# Nanobody recognition of an ATP-grasp domain-containing protein

The target is an ATP-grasp domain-containing protein from the Streptomyces griseus group.

Target sequence: MTVLAALLRDSRISWLCGVDALFAAENKLVQYRAAEAIGLRVPATFVCADPDYLAAELGEPFVIKPLGPGNFTDGDGVDRVVHTQAVTAQDLAGADLLGAPFLAQKMLTARSHLRVVTVQERAWAAELNADGLPLDWRRAARAHGSFVRSSRWDSVEQDAVRLAQHLQTGFTCQDWIVDSAGPAFVDLNPGGQWLFLPDNMAAQIADSLASWLRGS

Starting nanobody, numbered sequentially: QVQLQESGGGLVQAGESLRLSCAASGGTSSIRRMGWFRQAPGKEREFVASINWVTGSTYAMDFVKGRFTISRDNSKNTLYLQMNSLKPEDTAVYYCAARRPSLADSLYGYEIYWGQGTQVTVSS

Co-folded model of the target and the binder:
């Protein structure tokens, strides 16, 4: 049973946007339910809600980000990415987000970002210091090359594997934020990019993927 | 309603140890995380350490590096903080906190419950 079908059968959930937006959110809702079920910190999250309601529930500013991949090619042939943004209710009420559905989340003040790759029972965490970076570190020049392998996040690596296993995925790229209260899970992509990570880490990930594929 | 009762605070000399306990009752089957915070006089409450109540994974802040250990006893719904090599800077009221999913059924809301606090005073 898909997460969307389960949510539609459970009438306790109040929806503020159309069914099409809910379908696009399905993978995020599955991720957040899985993370909650195994006790991970997850920022409070809503889909396509009234701005004043969001401000009351999340505080201001709160974060919005697009559902789905977030990239498109504009009318001039230029590839663009819709980015994660911090907003107030007033900003959101006045904005035309191109009609795109969005997630709204409680804003965490990152001290660092973790990129955690899992392959079967193995995990590799790399850390990027958040000092001087925008909210969405992907927007910062050369941020991809600034991740360093970190051995201090063994517990996050273990929990990242548990999350991947709970979701029955053999390969994941996960984004976590470390704030003043420790690590929080933010996103999981079963087809994410990892080649930008430190060379020895990327080599180990590649070896593990090759080994897994040969055994299938 | 989750209720938290802390114990184990007191007055100790620098270099000594204390173990704080936090007993949880009322609706405890849905607790997902527990942790310790502290508040020194004239300062904001600050996070110390937490434990994932489902998986047992722990996290502690660097300022207690190697000195404090968070743990739990599953059979008693009790959280512990073992505080070794105490320093005068550790003087504070220590608060236990528990987090569980909100019963209001908003997307991924959480309820946080706090204990009353227990005083730890470390004299030089």

All structures and outcomes here are computed predictions, not experimental findings.

## 1. R32Q/L107F

The R32Q/L107F variant is predicted to engage the target far less strongly than the starting nanobody, which serves as the template until a design improves on it. In the template, binder Arg32 hydrogen-bonds to the backbone of target Glu36, and binder Leu107 rests against target Phe46. The variant cannot be placed reliably, and the loss cannot be assigned to either substitution alone.

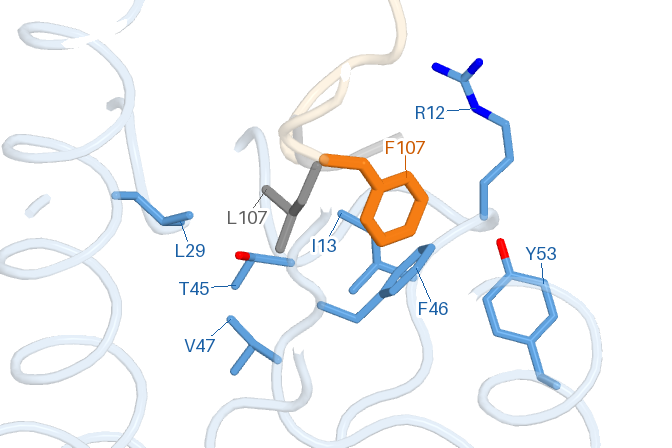
L107F near target Leu29 and Phe46, with the old side chain gray, the new one orange and target residues blue. The close-ups each come from a single predicted structure, whose polar contacts are dashed; some don't hold up in repeat predictions, and the text doesn't count them.

## 2. T55A/P101F

The predicted effect of T55A/P101F on binding is a large reduction. Binder Thr55, in CDR2, hydrogen-bonds to target Asp159 and touches Arg162, while Pro101 in CDR3 lies against target Glu36. Losing the hydroxyl or replacing the rigid proline could each be costly, but the variant's geometry is too uncertain to say.

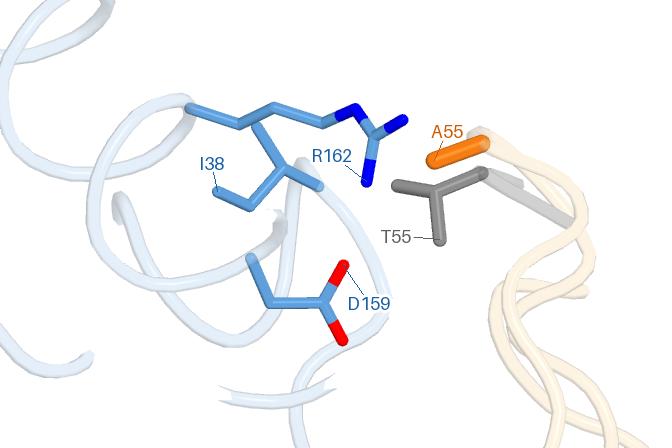
T55A beside target Ile38, Asp159 and Arg162.

## 3. N52L

For N52L, computed affinity declines steeply from the template. Binder Asn52 hydrogen-bonds to the target backbone at Ile38 and Gly39, where a helix gives way to a loop. Leucine is similar in size but lacks the amide, which may explain why no dependable binding mode emerges.

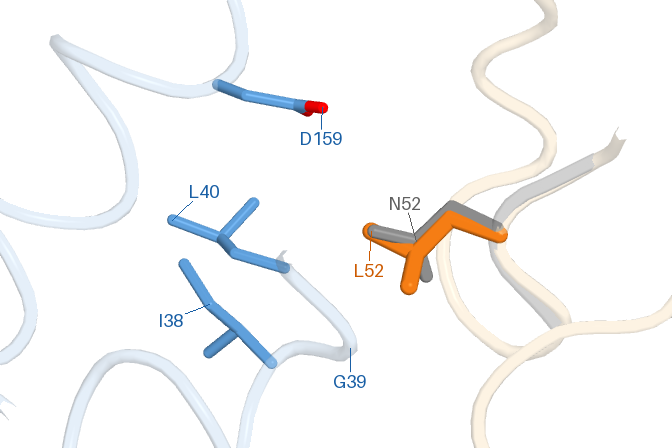
N52L overlaid on the template's pose, near target Ile38 and Gly39.

## 4. R33Y

The R33Y variant is modelled as binding far more weakly than the template. Arg33 in CDR1 hydrogen-bonds to the backbone of target Gly39 and lies against target Arg41. The variant's placement is uncertain, but a rigid ring probably cannot follow the path of the flexible arginine.

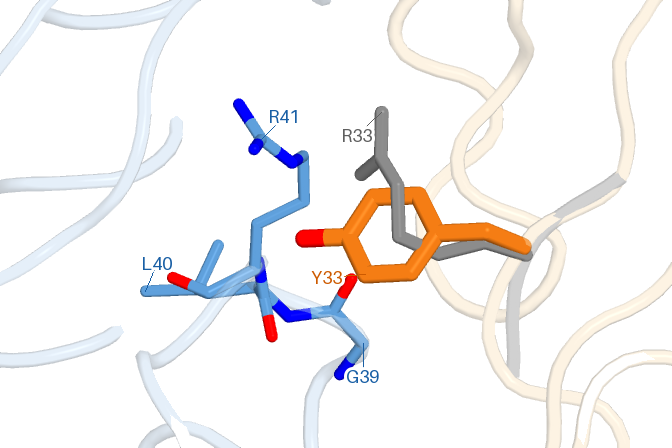
R33Y overlaid on the template's pose, near target Gly39, Leu40 and Arg41.

## 5. R32G/Y108F

The effect of R32G/Y108F on predicted binding is a large reduction. Glycine removes the binder side chain that reaches target Glu36 and Gly39. Phenylalanine removes the hydroxyl of binder Tyr108, a residue lying along target helix residues Leu29, Tyr32 and Arg33. No trustworthy complex results, and the two effects cannot be separated.

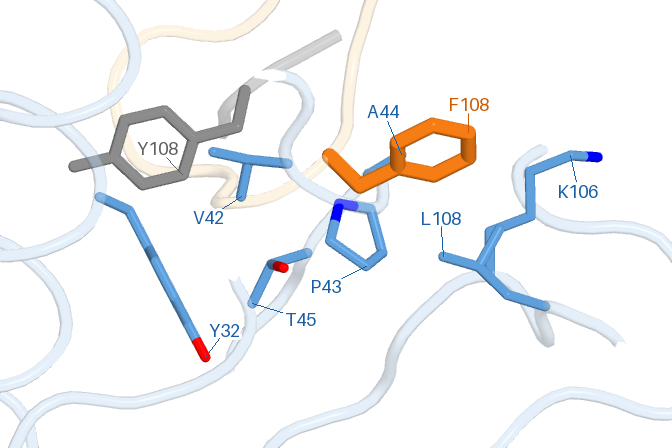
Y108F overlaid on the template's pose, near target Tyr32, Val42 and Thr45.

## 6. Y59G

With Y59G, expected affinity falls far below that of the template. Tyr59 in CDR2 sits against target Trp153, Gly182 and Pro183. Glycine offers this patch no side chain and loosens the backbone, either of which could account for the lack of a well-defined complex.

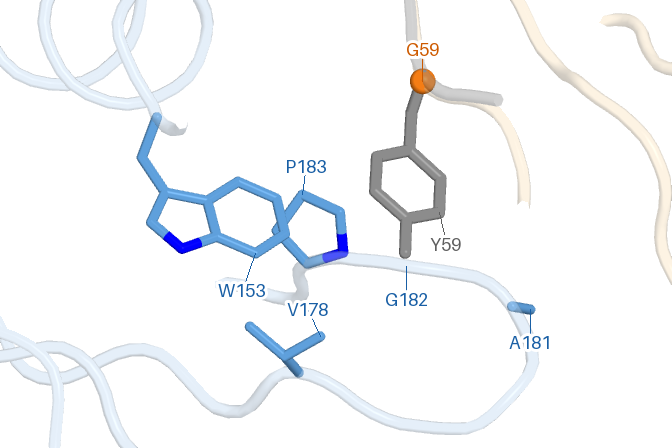
Y59G overlaid on the template's pose, near target Trp153, Gly182 and Pro183.

## 7. R33I

The R33I variant is predicted to engage the target much less strongly than the template. Its contacts are unresolved, but the short, branched isoleucine cannot donate a side-chain hydrogen bond to target Gly39. Hydrocarbon alone appears insufficient here.

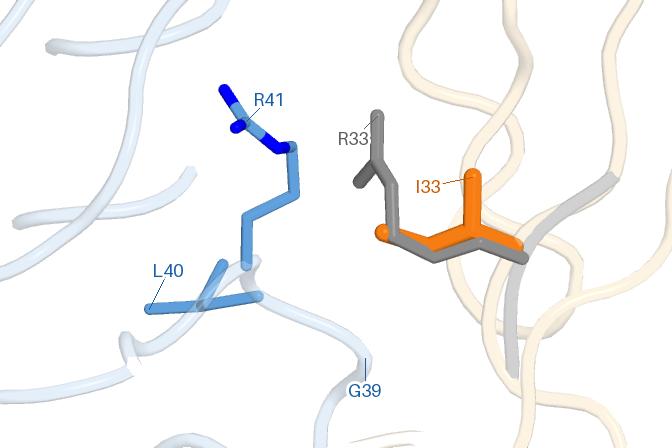
R33I overlaid on the template's pose, near target Gly39 and Arg41.

## 8. Y59N

Judged against the template, Y59N greatly reduces modelled binding. Asparagine can form hydrogen bonds, but lacks the broad ring that binder Tyr59 presents to target Trp153 and Pro183. As with glycine, no reliable placement is found, suggesting that the ring's size and reach matter.

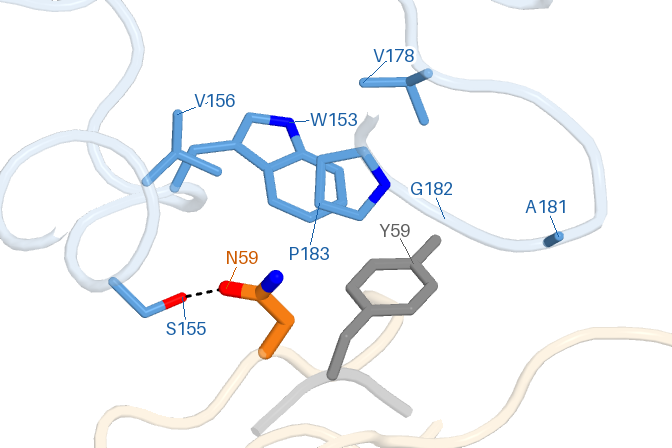
Y59N near target Trp153, Ser155, Val156 and Pro183.

## 9. R33K

For R33K, predicted affinity drops sharply from the template. Lysine keeps the positive charge, yet the complex is again poorly defined. Together with tyrosine and isoleucine, it suggests that the fit against target Gly39 and Arg41 depends on arginine's length and flat guanidinium group.

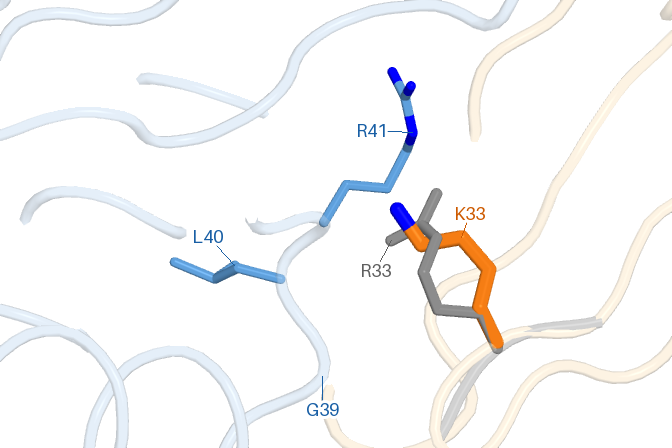
R33K overlaid on the template's pose, near target Gly39 and Arg41.

## 10. V54F

The V54F variant is expected to bind far less strongly than the template. Val54 in CDR2 makes a nonpolar contact with target Ile38. Phenylalanine may be too bulky for this helix end, although no dependable structure is available to show crowding.

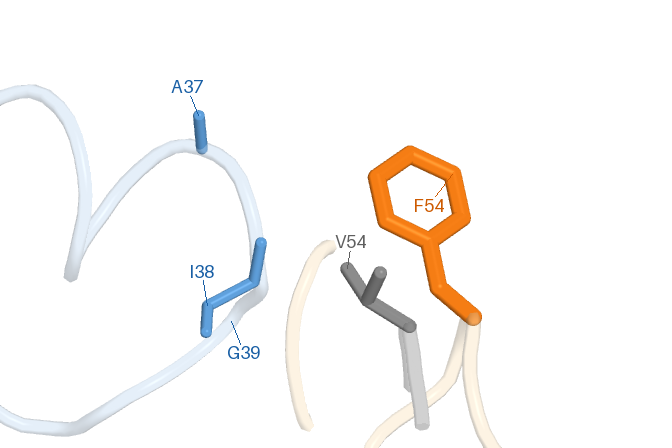
V54F beside target Ala37, Ile38 and Gly39.

## 11. D105G/Y108L

The predicted effect of D105G/Y108L on binding is an improvement, and this design becomes the template. Binder position 105 has no persistent target contact before or after. Binder Leu108 keeps the contact with target Tyr32, trades Leu29 and Arg33 for Glu36, Val42 and Thr45, and forms a main-chain hydrogen bond with the Thr45 backbone.

Elsewhere, binder Tyr59 leaves target Gly182, meets Ser155 and Val156, and hydrogen-bonds to Asp159. The smaller leucine may let CDR3 settle against the target strand, but the added flexibility or lost charge at 105 could also contribute.

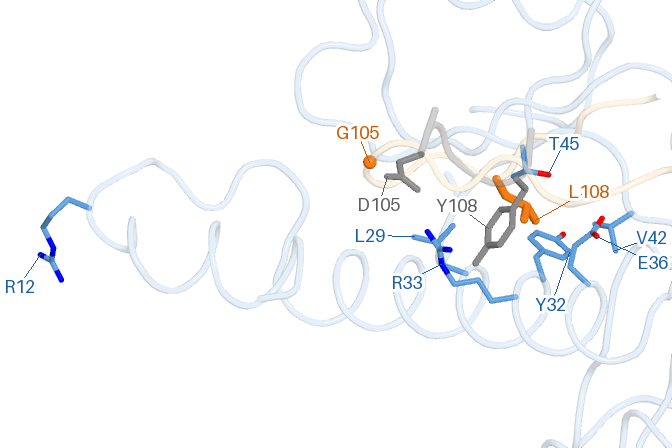
D105G/Y108L with target Tyr32, Glu36, Val42 and Thr45.

## 12. Y59M/G109S

With Y59M/G109S, computed affinity declines from the new template. Binder Met59 still touches target Pro183 but loses Ser155, Val156 and the bond to Asp159. Hydrogen bonds from binder Thr55 to target Asp159 and from binder Ser57 to target Arg162 also disappear.

Binder Ser109 meets target Phe46, where glycine only grazed Ala44, and binder Lys65 bonds to the backbone of target Arg152. These gains apparently do not offset the weakened CDR2 network, though neither substitution is tested alone.

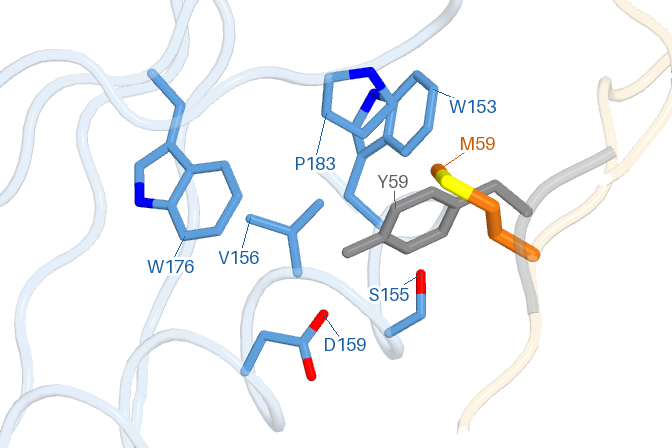
Y59M near target Ser155, Val156, Asp159 and Pro183.

## 13. T58I

The T58I variant is predicted to engage the target far more strongly than the template, and the substitution is carried forward. Binder residue 58 hydrogen-bonds through its backbone to target Ser155 both before and after. The contacts do not explain the gain.

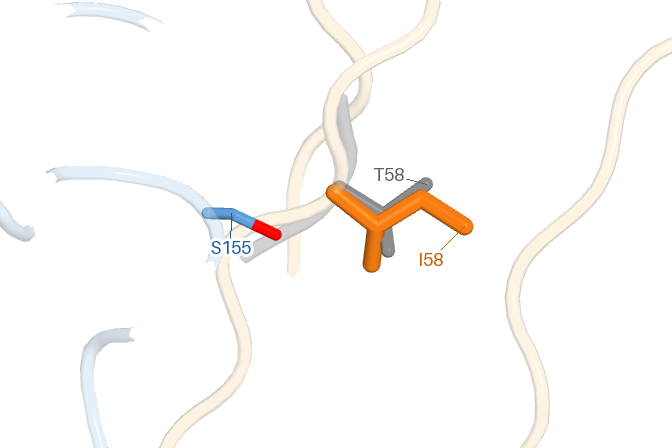
T58I beside target Ser155.

## 14. S106I

The effect of S106I on modelled binding is a reduction. Ser106 in CDR3 touches target Phe46, whereas isoleucine makes no lasting target contact. The larger, branched side chain may not fit the same loop arrangement, and the template keeps serine.

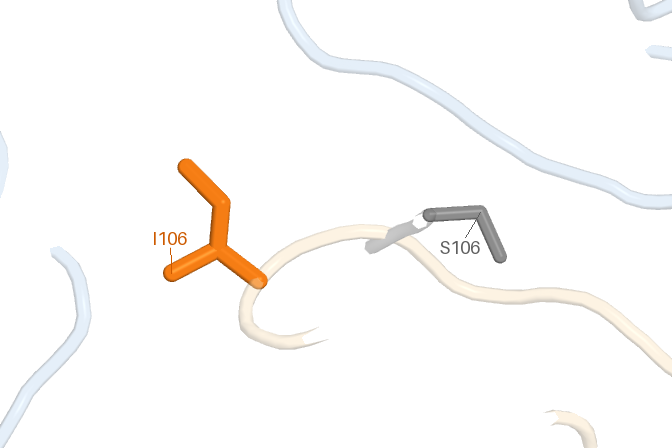
S106I, with the template overlaid on the variant's pose and no target residue near enough to draw.

## 15. S57N

For S57N, predicted affinity shows essentially no departure from the template, which is retained. Binder Ser57 hydrogen-bonds to target Asp159 and Arg162, while asparagine bonds to Asp159 and the Ser155 backbone. Binder Asn57 and Tyr59 also press against target Asp159, but binder Thr55 loses its bond there. The exchanges appear to cancel.

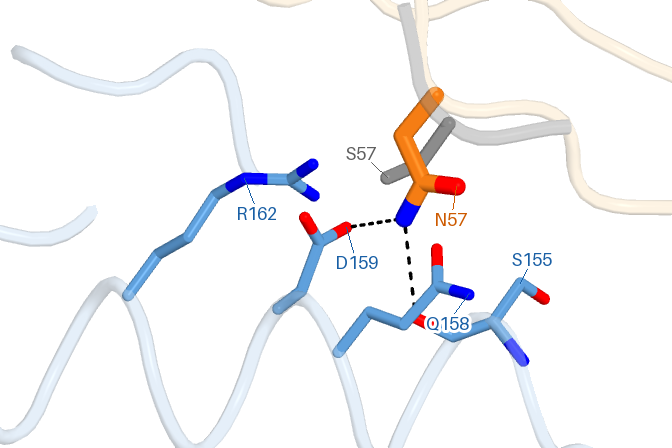
S57N beside target Ser155, Asp159 and Arg162.

## 16. L107R

The L107R variant is predicted to bind more strongly than the template and replaces it. Binder Leu107, which by now contacts target Leu29 and Val47, gives way to an arginine lying against Phe46, with no salt bridge. Binder Gly109 and Tyr110 gain hydrogen bonds to target Glu36. Meanwhile, binder Arg32 releases target Glu36 and Gly39, and binder Arg99 loses its bond to the target Val42 backbone. The benefit plausibly comes from CDR3 reseating on the helix.

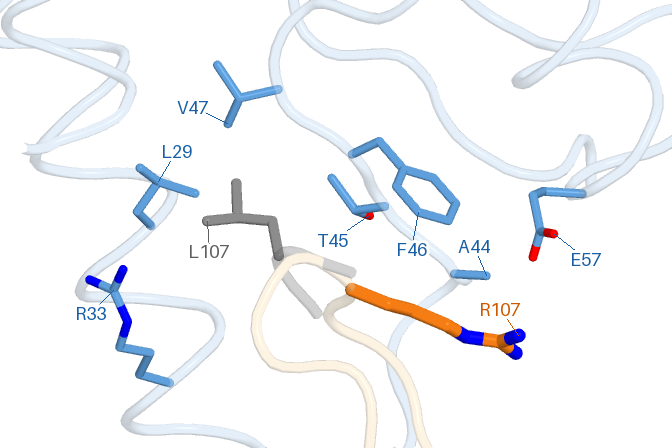
L107R near target Leu29, Phe46 and Val47.

## What the target asks of a binder

The best design carries T58I/D105G/L107R/Y108L. Its interface is confidently modelled, and its predicted binding is far better than that of the starting nanobody.

Final sequence: QVQLQESGGGLVQAGESLRLSCAASGGTSSIRRMGWFRQAPGKEREFVASINWVTGSIYAMDFVKGRFTISRDNSKNTLYLQMNSLKPEDTAVYYCAARRPSLAGSRLGYEIYWGQGTQVTVSS

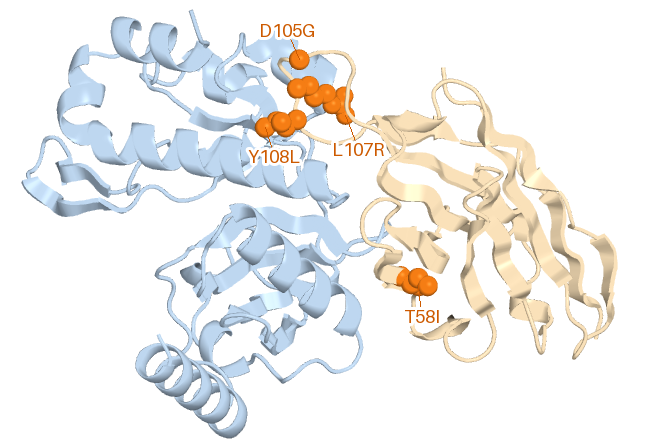
The final complex, with the target pale blue, the binder pale orange and the substituted side chains as orange spheres.

The predictions favor precise hydrogen-bond donors facing the target backbone around Ile38 and Gly39, namely binder Arg33 and Asn52, with a compact nonpolar Val54 alongside. At the target helix bearing Asp159 and Arg162, they favor the ring and hydroxyl of binder Tyr59, supported by small polar residues: Thr55, and serine or asparagine at 57. Isoleucine is strongly preferred to threonine at binder position 58, for reasons the contacts leave open.

In CDR3, the predictions favor Ser106, Arg107 against target Phe46, and the jointly introduced Gly105 and Leu108. In this arrangement the binder's main chain hydrogen-bonds to target Thr45 and Glu36.

They disfavor replacing binder Arg33, even with lysine, making position 52 nonpolar, adding bulk at 54 or 106, and removing the ring at 59. The substitutions at binder positions 32, 55, 101 and 109, like phenylalanine at 107 or 108, appear only in unfavorable pairs, so their individual costs remain unknown.